Reading a series of nanobody mutants against Mini-ribonuclease 3

The target is Mini-ribonuclease 3 from Acholeplasma laidlawii. The site is a mostly helical surface with adjoining loops, and the binder is a nanobody. All structures and binding effects here are computer predictions, not measurements.

Target sequence: MNGLALAYLGDAYYELEIRKYLITQGIRNVGKLHTEKVRLASNEAQASIMNYFLSLEILSEEEIDAYKKGRNKSHNSRKQMDMVTYQQATGFESLIGYLSIIDEQRAKDLINLGITFIKQGGYNG

Starting nanobody: QLQLVESGGGLVQAGGSMRLSCAASRNVEYYLTGWHRQAPGKQRELVAKIVLGVIKYADSVKGRFTISRDNTKNTVYLQMNSLKVEDTAVYYCAARNPFLGDEYWGQGTQVTVSS

The predicted pose of the binder on its target:
Amino acid sequence: MNGLALAYLGDAYYELEIRKYLITQGIRNVGKLHTEKVRLASNEAQASIMNYFLSLEILSEEEIDAYKKGRNKSHNSRKQMDMVTYQQATGFESLIGYLSIIDEQRAKDLINLGITFIKQGGYNG
Amino acid sequence: QLQLVESGGGLVQAGGSMRLSCAASRNVEYYLTGWHRQAPGKQRELVAKIVLGVIKYADSVKGRFTISRDNTKNTVYLQMNSLKVEDTAVYYCAARNPFLGDEYWGQGTQVTVSS
Repeated sequence: MNGLALAYLGDAYYELEIRKYLITQGIRNVGKLHTEKVRLASNEAQASIMNYFLSLEILSEEEIDAYKKGRNKSHNSRKQMDMVTYQQATGFESLIGYLSIIDEQRAKDLINLGITFIKQGGYNG
Repeated sequence: QLQLVESGGGLVQAGGSMRLSCAASRNVEYYLTGWHRQAPGKQRELVAKIVLGVIKYADSVKGRFTISRDNTKNTVYLQMNSLKVEDTAVYYCAARNPFLGDEYWGQGTQVTVSS
């Protein structure tokens, strides 16, 4: 299965879940919705969440394989200093894309874990 | 400063069930919590861990053991079903701050499975 295709799906899936989350928190102002969405869904935020998941060693072999498919297929010649961040973010999206198809509840649980990590101060934007 | 106290261990026949509890001295809602075990002559190994509903089991216990957590009681549980002699070990509760990495361990509780 193509890791970049999974990341393509995961990008959309994650974005939707983040927007749903923000609406359920009562935010109505579109400017504020956008600002909070960037805080949770930027490449830097996604990379930080992915590193957090790896540090927990909570992912299965299949989940690690899905992450690696996105990470190993990504190439960002446009951002030399941010290459690791881009690779990690693409790996995160590939993981989420994979799970959104085969175990959607697991995808949602990991997304909630990542949101909580950021809100507890794990990443400062 | 976080204290973990295991309970519920003891002697049980193969095929039986047992429930372990781990009481934390304060709230561990956002901690990675879980159980490890050490059989005689072996390295300590993961049994199960949980954080915010995200769970991982060791392959050897998957389908037989269930980890859960009651945040209102600051307690982590391990339900062990279909016990085997190979499950005999000292079981340790662990908690790790997921942001800072501080790690805390209980004293352990003996589980002995007889044939």

Numbering runs sequentially along each chain, not by an antibody scheme. The site draws on target stretches Tyr52 to Leu59 and Gln105 to Gly122. Binder positions 30 and 32 are in CDR1, 49 to 56 in CDR2, and 96 to 100 in CDR3. Each mutant is built on and compared with the parent, the best design so far.

Start with K49L, which is predicted to enhance binding. The lysine hydrogen-bonds to the backbone of target Leu56 and Glu57 while lying against Ile58. Leucine keeps only the Ile58 contact, and binder Lys56 and Arg96 take over the backbone bonds. A nonpolar side chain plausibly suits Ile58 better, avoiding the cost of partly burying a charge. This becomes the parent.

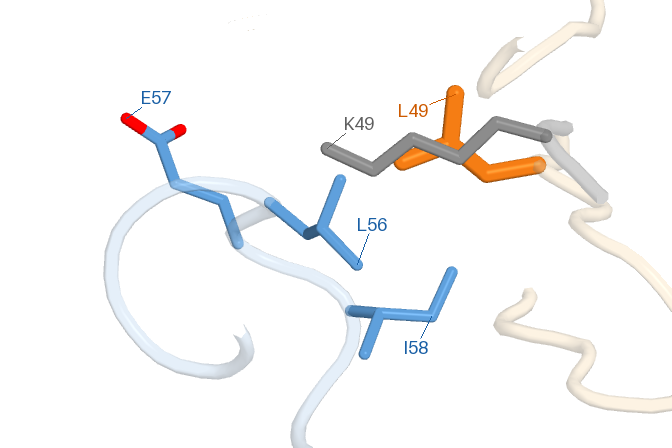
K49L beside target Leu56, Glu57 and Ile58, with the old side chain gray, the new one orange and target residues blue. Each close-up shows one of several predicted models, with close polar atoms joined by dashes; the text counts only contacts that most of the models share.

For the L32T mutant, binding probably deteriorates sharply. Binder Leu32 rests against target Leu56, and with threonine the complex cannot be placed reliably. The shorter, more polar side chain likely fails to cover that hydrophobic spot. Leucine stays.

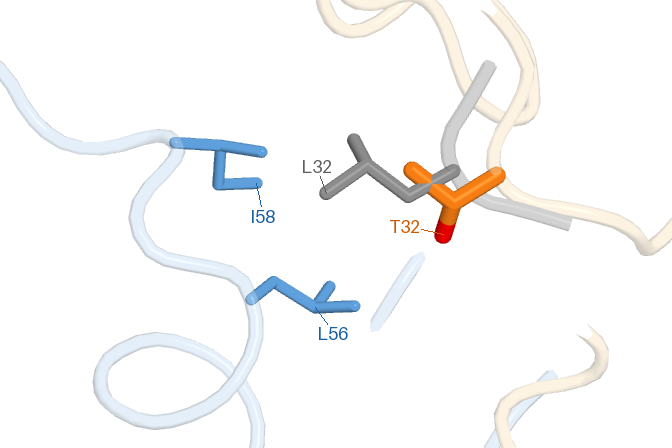
L32T near target Leu56 and Ile58.

Predicted binding with L52E and F99M holds. The glutamate keeps leucine's contacts with target Leu113 and Thr116 and adds a hydrogen bond to Thr116. Methionine reaches target Phe117 as well as Gly122, which phenylalanine already touches. Some backbone bonds are lost elsewhere, so gains and losses may cancel. The parent is unchanged.

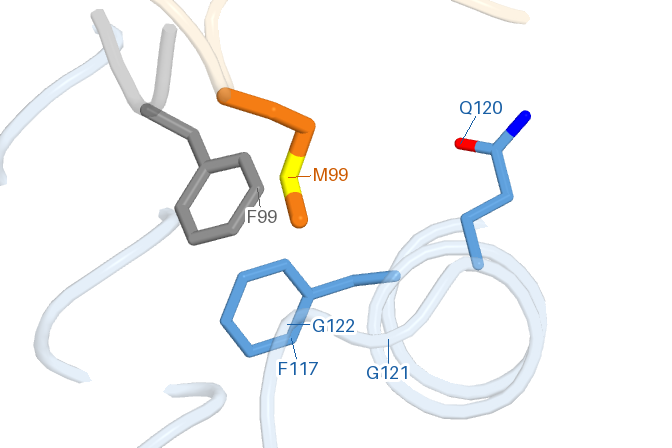
F99M with target Phe117, Gln120, Gly121 and Gly122.

Take V51I together with L52E and F99M, and the prediction is enhanced binding. Only V51I separates this from the previous mutant, so it earns the credit. Valine touches just target Leu113, whereas isoleucine also reaches Leu56 and Ile58. Its extra carbon probably fills hydrophobic space between the two stretches of the site. All three substitutions carry forward.

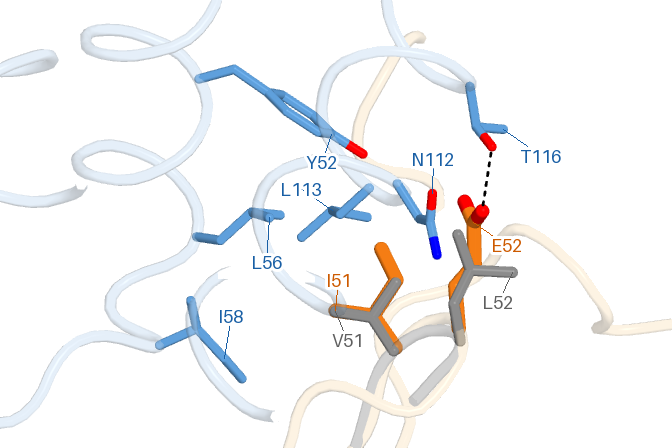
V51I and L52E among target Leu56, Ile58, Leu113 and Thr116.

For the E52L mutant, binding probably persists unchanged. Leucine still lies against target Leu113 and Thr116 but cannot hydrogen-bond to the threonine. That bond seems worth little, perhaps because glutamate gives up water to make it. The parent keeps Glu52.

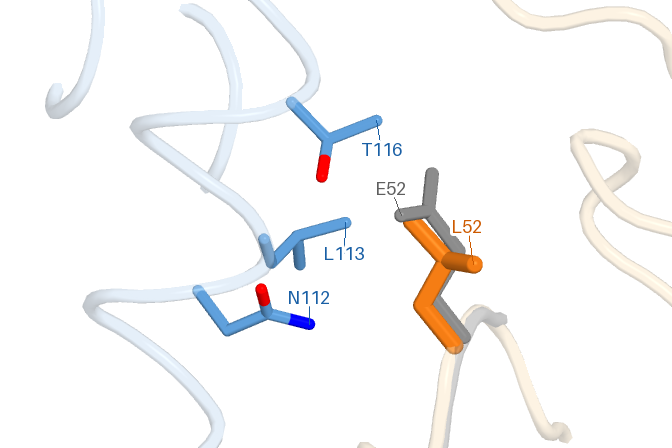
E52L against target Asn112, Leu113 and Thr116.

Binding with I55Q is expected to hold. Either residue hydrogen-bonds to target Arg106 through its own backbone, which would explain why the side chain matters little here. The binder keeps Ile55.

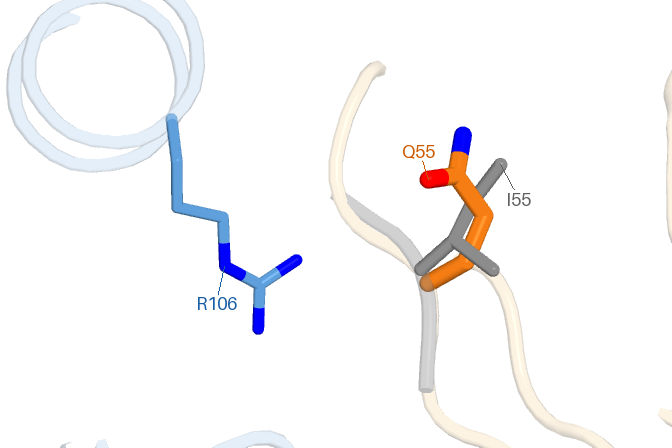
I55Q next to target Arg106.

Next comes Y30D with L100T, predicted to do essentially nothing to binding. Tyrosine's packing against target Thr116 and Gln120 gives way to a hydrogen bond from aspartate to Gln120, possibly an even trade. Binder position 100 makes no lasting contact with either side chain. Neither substitution is kept.

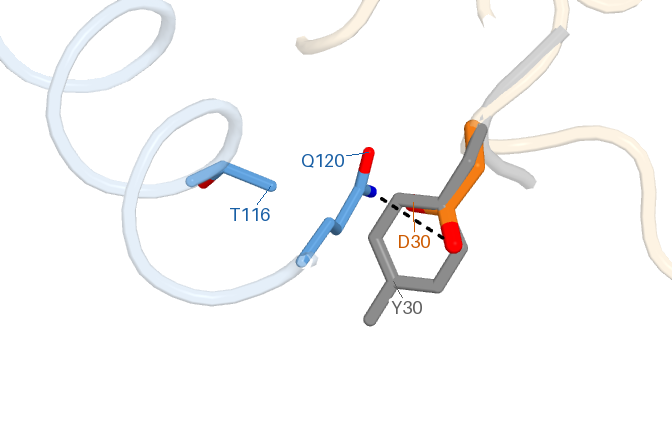
Y30D beside target Thr116 and Gln120.

For the mutant combining L32F, I51L and E52S, binding probably deteriorates badly. Phenylalanine still meets target Leu56, and serine still bonds to Thr116. However, the new leucine retains only target Leu113, losing Leu56 and Ile58, and binder Leu49 and Val54 also come off Ile58. Added bulk and altered branching may spoil the hydrophobic fit, though no one substitution can be blamed. The parent stands.

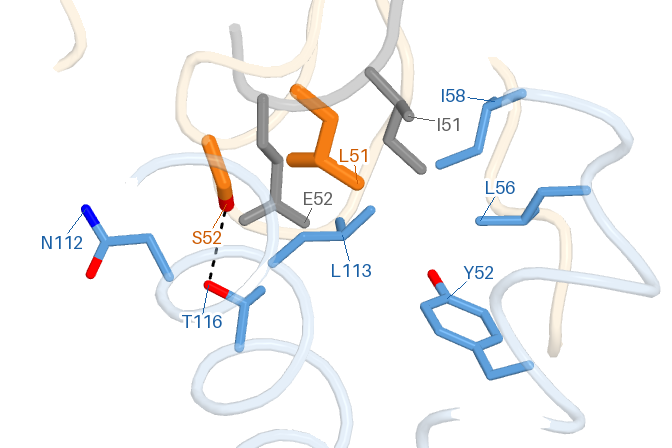
E52S and I51L with target Leu56, Ile58, Asn112, Leu113 and Thr116.

Modelled binding with Y30G, L49W and K56F worsens greatly. Glycine gives up target Thr116 and Gln120, and tryptophan only grazes Leu56 through Ile58, where leucine sits against Ile58. Phenylalanine keeps lysine's Ile58 contact but cannot bond to the Glu57 backbone. Poorly accommodated bulk and the missing donor could both contribute. None carries forward.

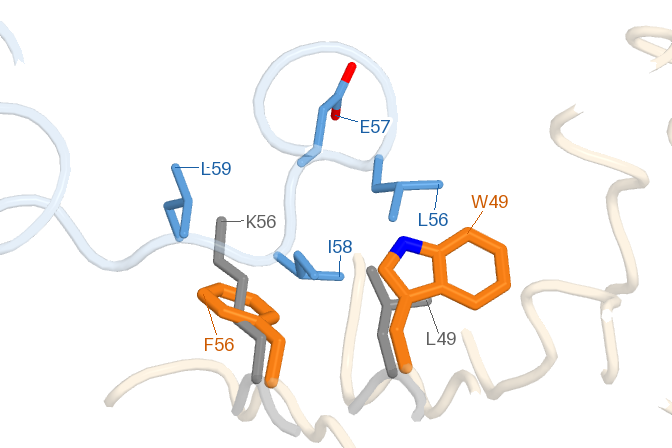
K56F and L49W along target Leu56, Glu57, Ile58 and Leu59.

Consider E52L with G53R, where the predicted call is enhanced binding. Glycine hardly reaches target Asp109, while arginine lies against it and forms a salt bridge. Binder Lys56 also regains a bond to the backbone of target Leu59. E52L drops the Thr116 hydrogen bond but is neutral alone, so the gain probably comes from G53R. This is the new parent.

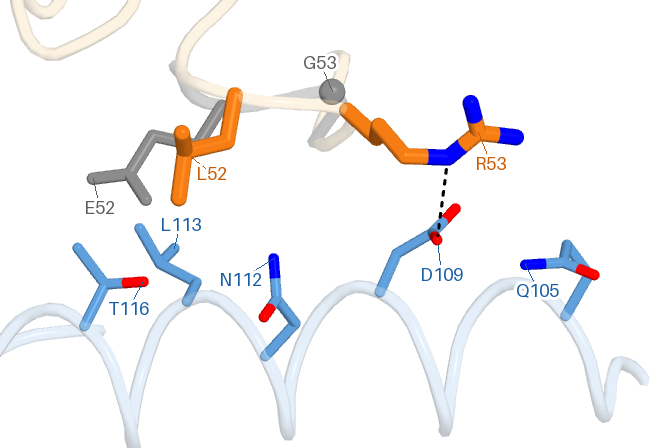
E52L and G53R facing target Asp109, Leu113 and Thr116.

For the L52E, R53G and K56Y mutant, binding probably falls a long way. The first two substitutions restore the previous parent, recovering the bond to target Thr116 and surrendering the Asp109 salt bridge. Tyrosine still touches target Ile58 but loses lysine's bonds to the Glu57 and Leu59 backbone. The drop exceeds the gain being undone, suggesting that K56Y does harm of its own. The parent stays.

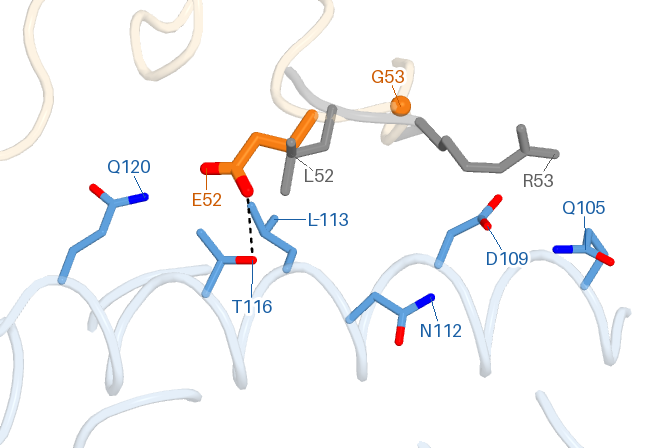
L52E and R53G near target Asp109, Leu113 and Thr116.

Computed binding with Y30H, L52Q and P98Y holds. Histidine loosens the contact with target Thr116, while glutamine keeps leucine's contacts and hydrogen-bonds to that threonine. The new tyrosine extends proline's contact with target Tyr52 to Ser55 and Phe117, and the Asp109 salt bridge disappears. These shifts may offset one another, and none of the substitutions is kept.

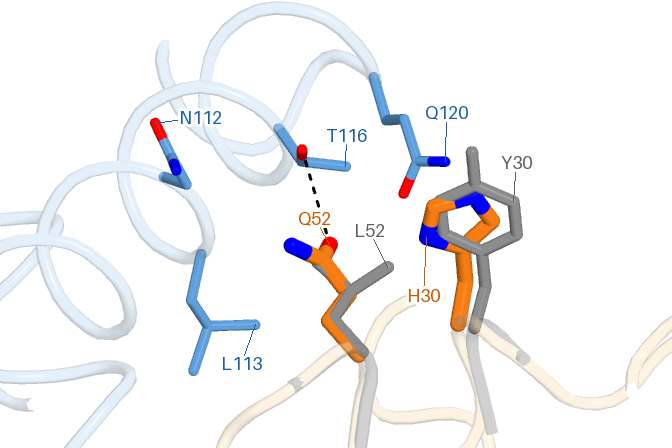
L52Q and Y30H by target Asn112, Leu113, Thr116 and Gln120.

Now R53F with V54L: the prediction is severely reduced binding, with no dependable bound arrangement. In the parent, Val54 nestles among target Ile58, Asp109, Leu110 and Leu113, where leucine may not fit. Phenylalanine also removes Asp109's charged partner. Either could be responsible, and both are dropped.

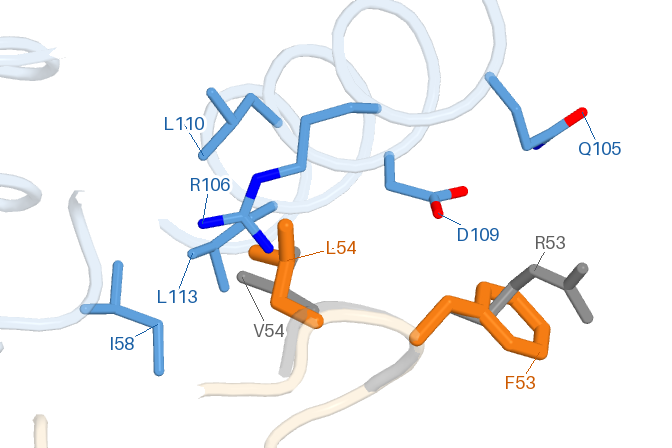
V54L and R53F amid target Ile58, Asp109, Leu110 and Leu113.

For the R53S mutant, binding probably stays about level. Serine replaces the salt bridge to target Asp109 with a hydrogen bond. Given the glycine comparison, this suggests that a polar side chain engaging Asp109 is enough, even without positive charge. The parent retains Arg53.

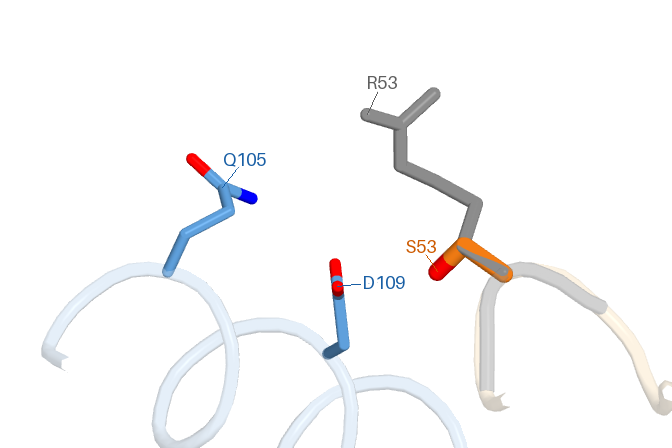
R53S with target Gln105 and Asp109.

Binding with L52F, V54E and I55W is predicted to worsen drastically. No trustworthy complex emerges, so the new contacts cannot be read. One suspect is glutamate, which would bring a negative charge into valine's largely hydrophobic seat beside target Asp109. The aromatics might also disturb the existing contacts with target Leu113, Thr116 and Arg106. The parent is retained.

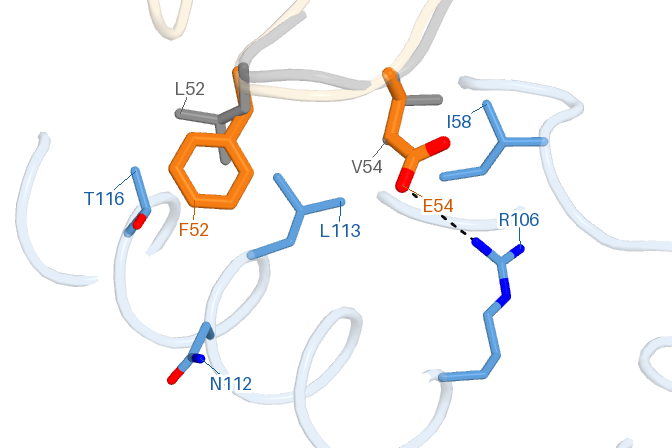
V54E and L52F near target Ile58, Arg106, Leu113 and Thr116, with the old binder laid onto the new pose.

Turning to L52E with L100S, the predicted call is no real change. Glutamate again adds its bond to target Thr116, while the Asp109 salt bridge and Leu59 backbone bond lapse elsewhere. Serine, like the leucine it replaces, has no consistent target contact. Neither substitution is adopted.

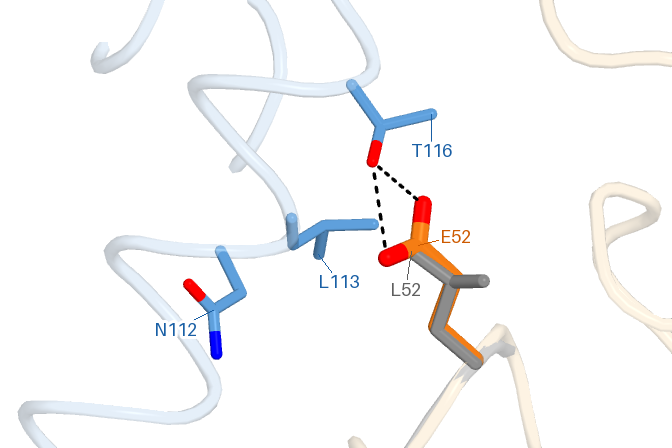
L52E alongside target Asn112, Leu113 and Thr116.

For the L49F, L52V and P98F mutant, binding probably deteriorates steeply. Binder Phe49 adds target Leu56 to its Ile58 contact, and binder Phe98 spreads from target Tyr52 to Thr116, Phe117 and Gln120. But valine loses Leu113, binder Leu32 leaves Leu56, and the Arg106 bond goes. The rings may gain their contacts by pushing neighbors out of place. The parent stands.

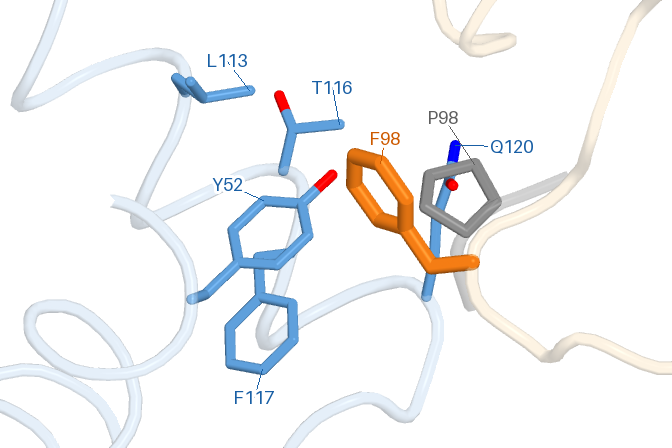
P98F among target Tyr52, Thr116, Phe117 and Gln120, with the old binder overlaid on the new pose.

Expected binding with P98F and M99L holds. Phenylalanine again covers much more than proline, and its backbone bonds to target Tyr52. Leucine keeps target Phe117 and trades Gln120 for Gly122. Losing the Asp109 salt bridge and the Glu57 backbone bond may cancel any gain. P98F looks tolerable here, but neither substitution is kept.

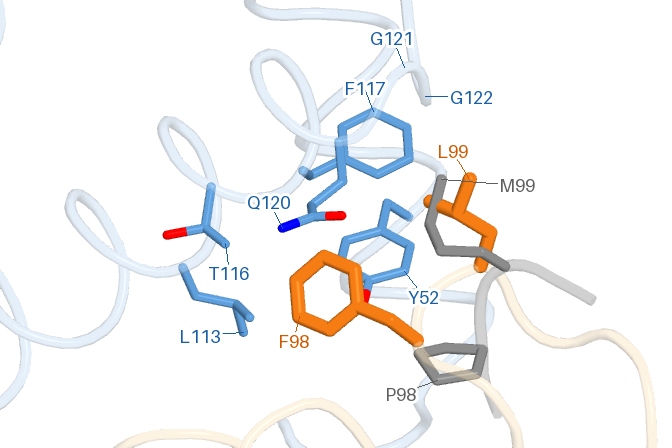
P98F and M99L with target Tyr52, Phe117, Gln120 and Gly122.

Look at L52A, K56Y and P98F together, and the prediction is greatly reduced binding. The nanobody sits differently: alanine keeps only target Leu113, tyrosine leaves the Glu57 to Leu59 loop for Gln120, and phenylalanine moves from Tyr52 to Asn112, Thr116 and Lys119. Losing lysine's backbone bonds may release an anchor, though the substitutions are not separated here. The parent stays.

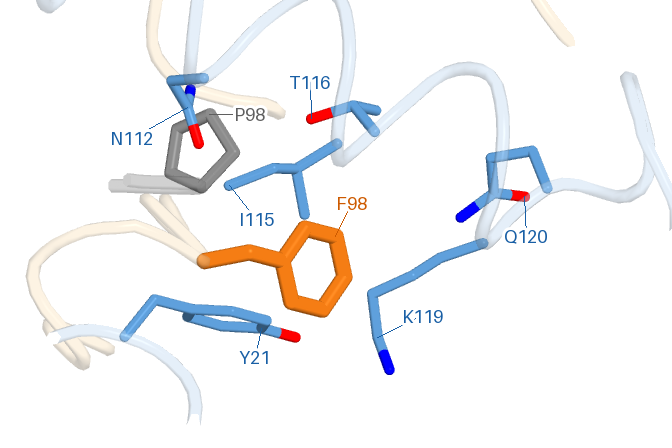
P98F near target Asn112, Thr116 and Lys119, with the old binder superimposed on the new pose.

The best design overall is the parent produced by E52L and G53R. It differs from the start by K49L, V51I, G53R and F99M, and is predicted to bind far better, with a confidently modelled interface.

Final nanobody: QLQLVESGGGLVQAGGSMRLSCAASRNVEYYLTGWHRQAPGKQRELVALIILRVIKYADSVKGRFTISRDNTKNTVYLQMNSLKVEDTAVYYCAARNPMLGDEYWGQGTQVTVSS

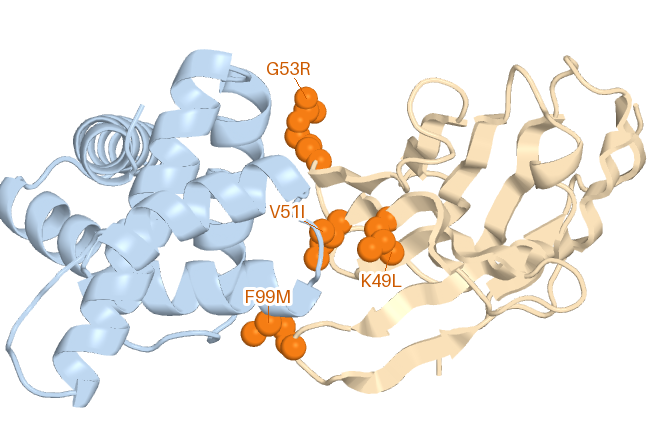
The whole final complex, target pale blue and binder pale orange, with side chains that differ from the start as orange spheres.

For this target, the predictions favor an interface carried by CDR2, with closely fitting aliphatic side chains over target Leu56, Ile58, Leu110 and Leu113. On the binder that means Leu49, Ile51 and Val54, supported by Leu32 from CDR1. Around that patch they favor binder Lys56, donating hydrogen bonds to the target loop's backbone, and arginine or serine at position 53 to engage target Asp109. Binder positions 30, 52, 55 and 98 to 100 accept some variety, but extra contacts there bring no clear predicted gain.

The predictions argue against threonine at binder position 32 and aromatics in place of Lys56. Aromatics at 32, 49 or 53, leucine at 51, and leucine or glutamate at 54 also look risky, although that evidence comes only from combined substitutions.